Biochemist: The target is a nucleotidyltransferase family protein from Micrococcales.

Target sequence: MTGISYDPERLREIGERYGVARLDVFGSASRGDGHSESDIDLLYEFKPGTRLGFAFFALEDELTELFGRPVDLVARDSVNEYIRPQVVLDARPLYAA

Starting binder: NKKPMTLKQQRILRRRLREELERRPEYQENLDKYFQNFVQIGKDLFPNVLGDDIEKFVREIFQ

Structural biologist: Every structure and effect here comes from a computer model's assessment of the interface, not from measurement.

Biochemist: The first trial is F38L, in the binder's third helix. What happens?

Structural biologist: It is predicted to bind far better and becomes the working design. Neither side chain keeps steady contact with the target, so the effect is probably indirect. Elsewhere, binder L7 gains packing on target F26 and binder E60 forms a backbone hydrogen bond to target Y44, while binder L21 leaves target F57.

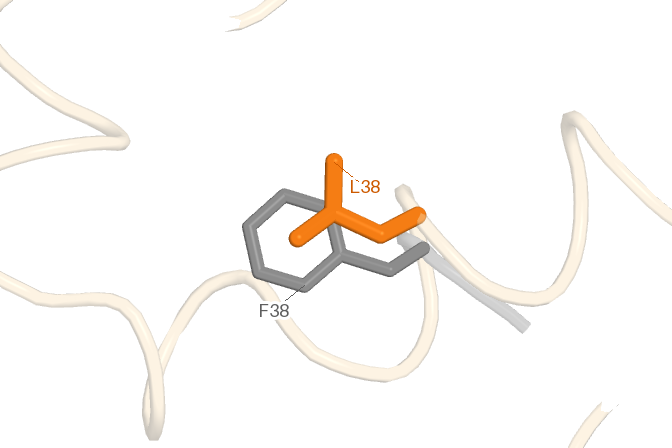
F38L, with no target residue near enough to draw; close-ups show the old side chain in gray, the new in orange and target residues in blue. Only one of the repeated predictions is pictured each time, with dashes for its possible hydrogen bonds; the text goes by what most predictions agree on, which may be fewer bonds.

Biochemist: What about K56N, in the fourth helix?

Structural biologist: The prediction is essentially unchanged, so lysine stays. Asparagine keeps the hydrogen bond to the backbone of target D77 but gives up packing against that residue, which apparently matters little.

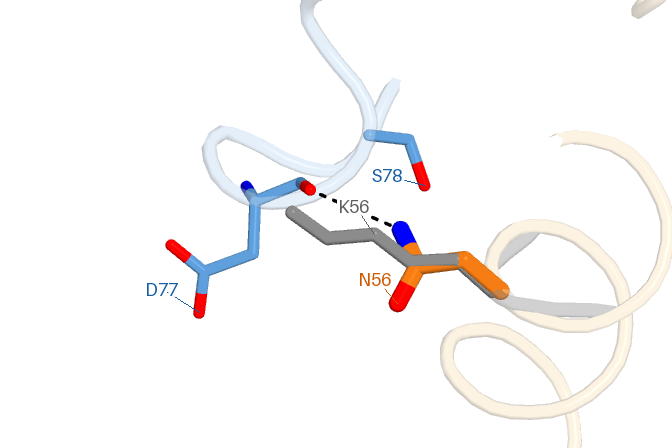
K56N beside target D77 and S78.

Biochemist: And K3P, in the N-terminal loop?

Structural biologist: That comes out far behind in the prediction. Lysine packs on target Y82, whereas proline makes no lasting contact. Losing a long side chain against the aromatic ring may be the cost, or proline may constrain the loop unfavorably.

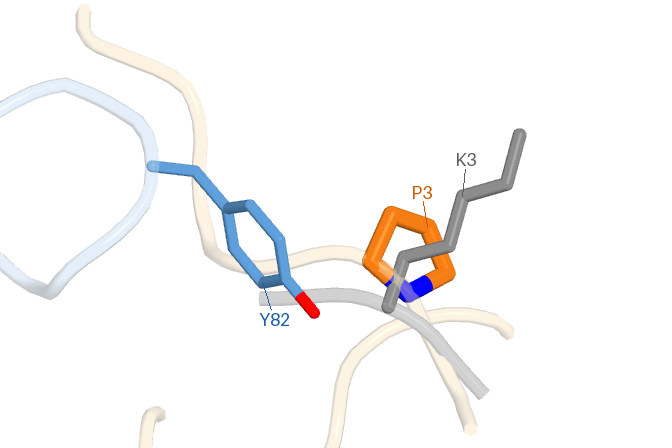
K3P beside target Y82.

Biochemist: How does Q10M/E60N fare, changing the first and fourth helices together?

Structural biologist: The pair is predicted to bind better and is carried forward. At binder position 10, a hydrogen bond to the backbone of target S78 gives way to methionine packing on target V74, S78 and I83, a largely hydrophobic patch. Binder E60 sits near the like charge of target D77; asparagine removes that repulsion, hydrogen-bonds to S78 and keeps the contacts with target Y44 and A75. Either substitution could account for the gain.

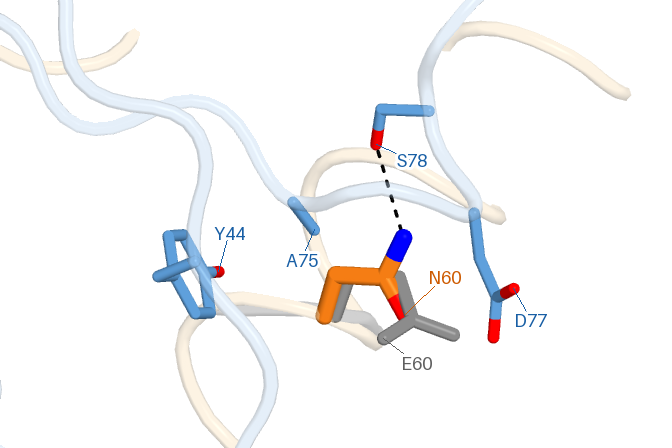
E60N among target Y44, A75, D77 and S78.

Biochemist: Next is L7R/F62L, in those same helices.

Structural biologist: Predicted binding is much worse. Arginine keeps leucine's packing on target F26 and I83 and adds salt bridges to target D41 and D72, but a charge may be poorly accommodated beside those hydrophobic residues. At position 62, the smaller leucine retains target F57 and loses target G53. The binder's N-terminal loop also loses contact with target N80 and E81. I cannot separate the substitutions' effects.

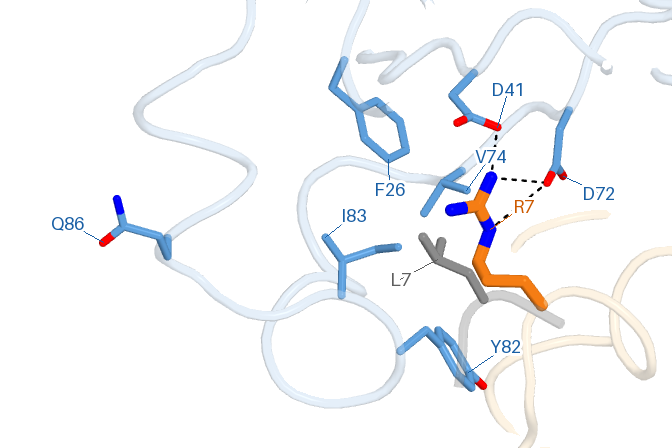
L7R with target F26, D41, D72 and I83 among its neighbors.

Biochemist: What does P4T/K56Y do?

Structural biologist: It falls well behind the working design in the prediction. Binder P4 rests against target N80, E81 and Y82, while threonine only grazes N80 and Y82. Tyrosine adds packing on target D77, where lysine now has only marginal contact. The loosened loop is a plausible cause, though tyrosine may contribute.

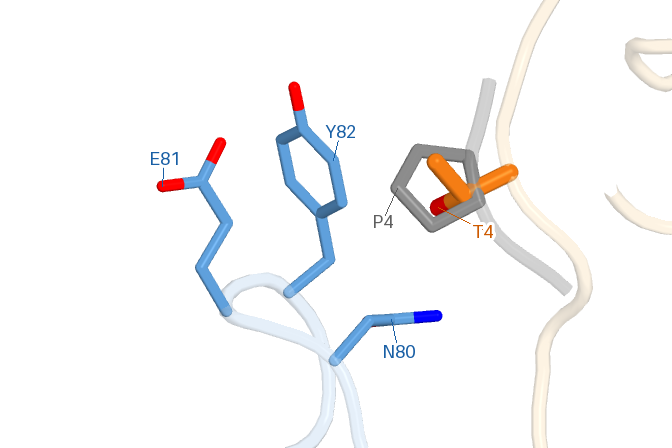
P4T beside target N80, E81 and Y82.

Biochemist: And L31P, in the third helix?

Structural biologist: This variant is expected to bind far worse. Leucine's packing on target G53 disappears. Proline also lacks the amide hydrogen used in helical hydrogen bonding, so it may distort the helix.

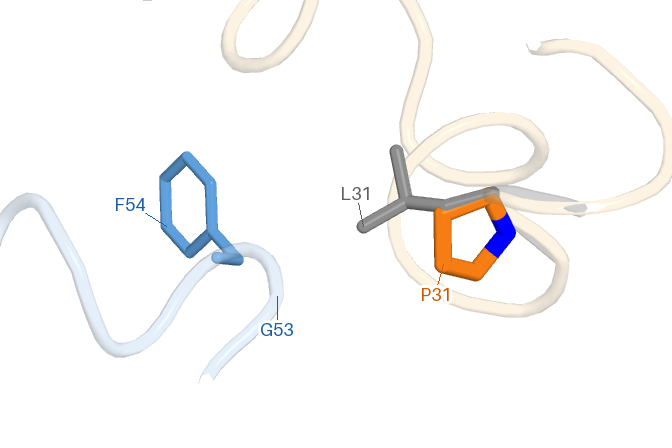
L31P near target G53 and F54.

Biochemist: What comes of L50R, in the loop before the fourth helix?

Structural biologist: It comes out level in the prediction, and leucine is retained. Arginine makes a salt bridge with target E81 where leucine has no stable contact, but binder D53 loses its hydrogen bond to target N80. These may cancel, or both may be worth little.

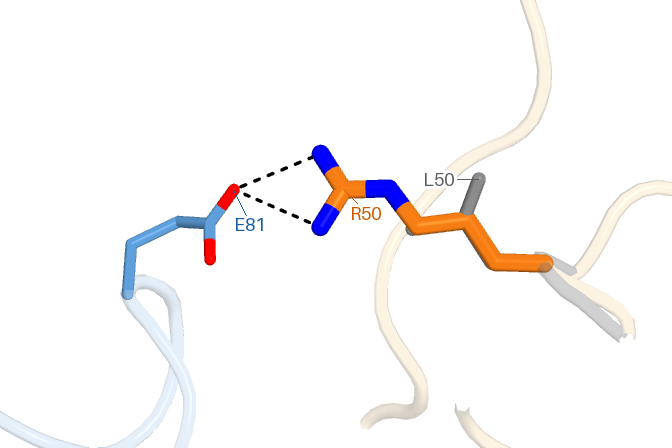
L50R beside target E81.

Biochemist: Does reversing a charge with K56E matter?

Structural biologist: Predicted binding hardly moves, so we keep lysine. Both side chains merely brush target D77 and S78, which suggests this position is peripheral. The bond from binder D53 to target N80 goes again, with no evident penalty.

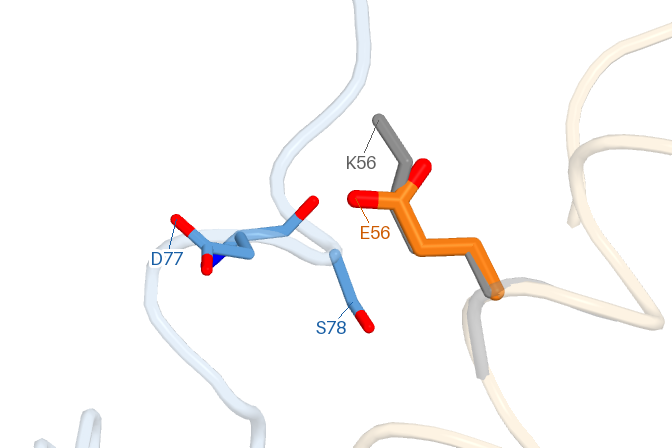
K56E near target D77 and S78.

Biochemist: Then R14I/Q63Y, in the first helix and at the C-terminus?

Structural biologist: The pair is predicted to bind far worse, and the model cannot place it reliably, so its new contacts are unknown. Binder R14 makes a salt bridge to target D72 and a hydrogen bond to the backbone of target L73; an isoleucine side chain can do neither. Binder Q63 only skims target T50 and R51. I suspect the missing arginine, but it is not changed alone.

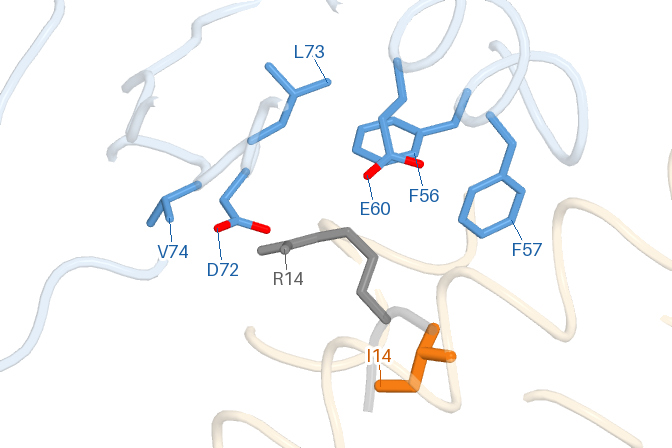
R14I laid onto the earlier design's pose, with target F56, D72 and L73 among the residues drawn.

Biochemist: How about P4I by itself?

Structural biologist: It comes out far behind in the prediction. Isoleucine still packs on target N80 and Y82 but loses E81. Hydrophobic bulk seems no replacement for proline, whose ring may hold the loop in a suitable shape.

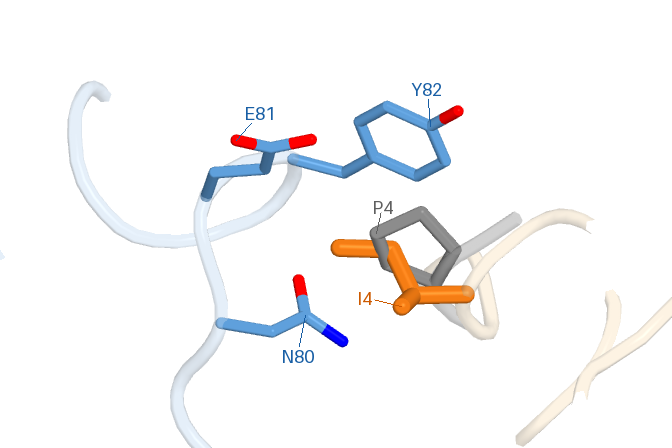
P4I beside target N80, E81 and Y82.

Biochemist: And P4K/R18K, in that loop and the first helix?

Structural biologist: Here too, predicted binding is much worse. Binder K4 keeps proline's packing partners and even adds a salt bridge to target E81. Binder K18 retains target F57 and D61 but loses arginine's salt bridge to target E60. Either could hurt, although the result fits a need for proline's shape.

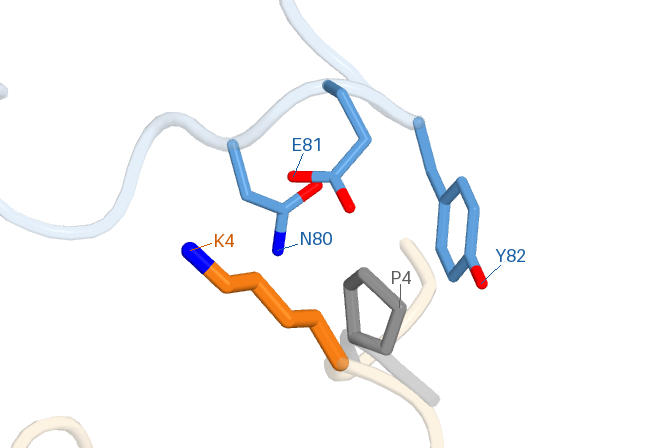
P4K beside target N80, E81 and Y82.

Biochemist: What is the effect of R11M, in the first helix?

Structural biologist: It is predicted to bind worse. Methionine still lies against target D72 but cannot form arginine's salt bridge. Binder R14 gains one with target E60, yet this acidic patch seems to need a positive charge at position 11 as well.

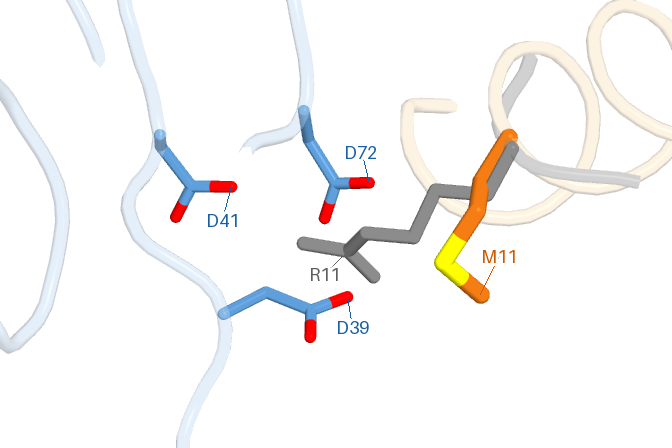
R11M near target D39, D41 and D72.

Biochemist: Now M5F/L21G, in the N-terminal loop and first helix.

Structural biologist: That comes out ahead in the prediction and becomes the working design. Position 5 keeps its backbone hydrogen bond to target N80. Glycine gives up most of leucine's contact with target F54, but binder Y27 and L38 now pack on that ring, perhaps using the vacated space. Binder L7 gains target V74, while binder P4 loses target N80 and E81 and binder L31 loses target G53. Neither substitution can be credited alone.

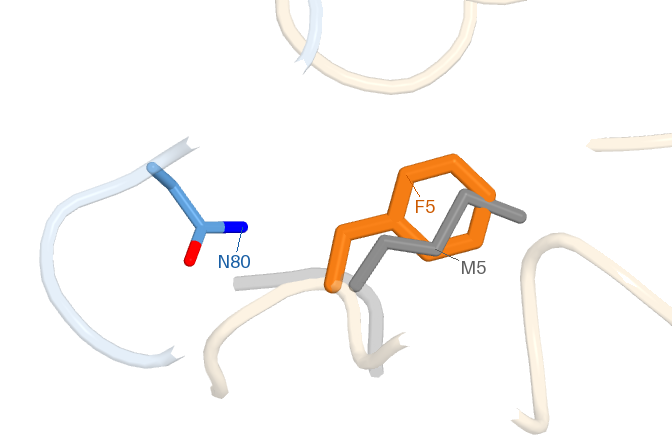
M5F beside target N80.

Biochemist: Where does R18S/Q63L land?

Structural biologist: Behind the working design in the prediction. Serine still touches target F57 but forfeits arginine's salt bridges to target E60 and D61. The terminal leucine adds packing on target R51, and binder F5 loses its bond to target N80. The missing charge is a likely cause, though it is not isolated.

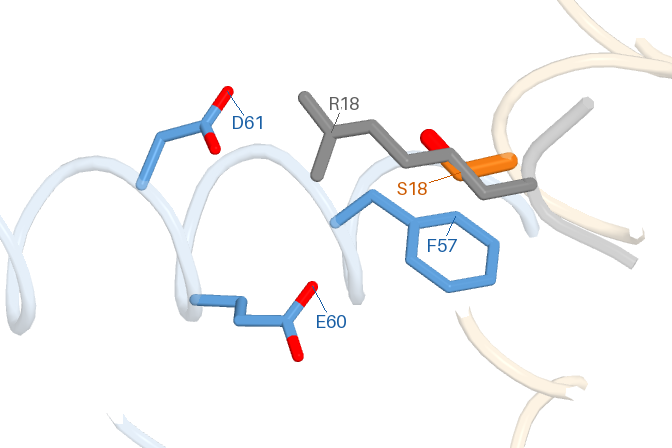
R18S beside target F57, E60 and D61.

Biochemist: And L7K/F57N, in the binder's first and fourth helices?

Structural biologist: It is predicted to bind far worse. Lysine gains salt bridges to target D41 and D72 and keeps I83, but loses leucine's packing on target F26 and V74. Binder position 57 has little target contact with either residue, though removing phenylalanine could weaken the binder's own core. As with L7R, a charge at position 7 accompanies a large drop, but again alongside another substitution.

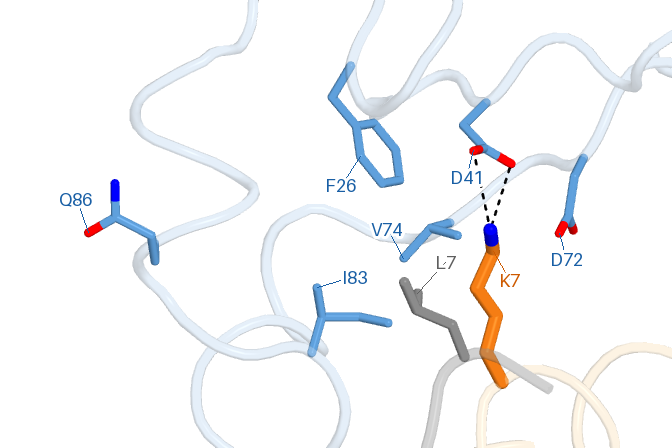
L7K with target F26, D41, D72, V74 and I83 among its neighbors.

Biochemist: Which design is best overall?

Structural biologist: The one carrying M5F/Q10M/L21G/F38L/E60N. It is predicted to bind far better than the start, and the model is confident in its interface.

Final binder: NKKPFTLKQMRILRRRLREEGERRPEYQENLDKYFQNLVQIGKDLFPNVLGDDIEKFVRNIFQ

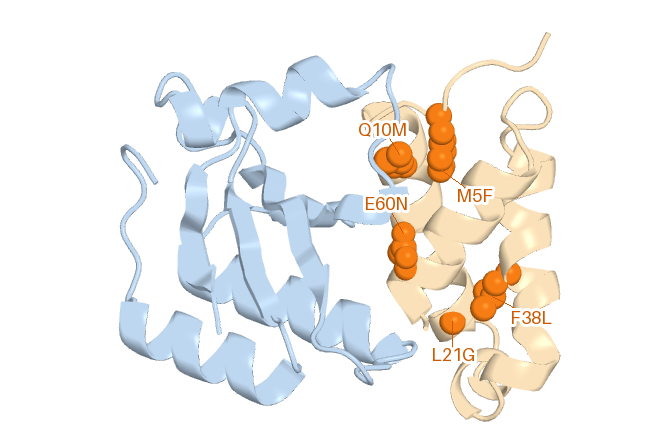
The final complex, with the target pale blue, the binder pale orange and side chains that differ from the start as orange spheres.

Biochemist: So what does this target want from a binder?

Structural biologist: The predictions favor a first helix offering hydrophobic side chains, L7 and M10, to the patch around target F26, V74 and I83, followed by arginines: R11 and R14 for target D72, and R18 for target E60 and D61. Target F54, F56 and F57 are covered by largely nonpolar groups, including binder Y27, L38, I61 and F62. Neutral, polar N60 appears to suit the site by target D77 and S78, and the loop near target Y82 fares best with K3 and P4. Binder positions 50 and 56 tolerate the single substitutions tried.

The predictions argue against replacing P4, putting proline at binder position 3 or 31 and, less certainly, removing the arginines at 14 and 18 or putting a charge at 7. Keep the charge at 11, but do not assume that adding a salt bridge elsewhere will improve predicted binding.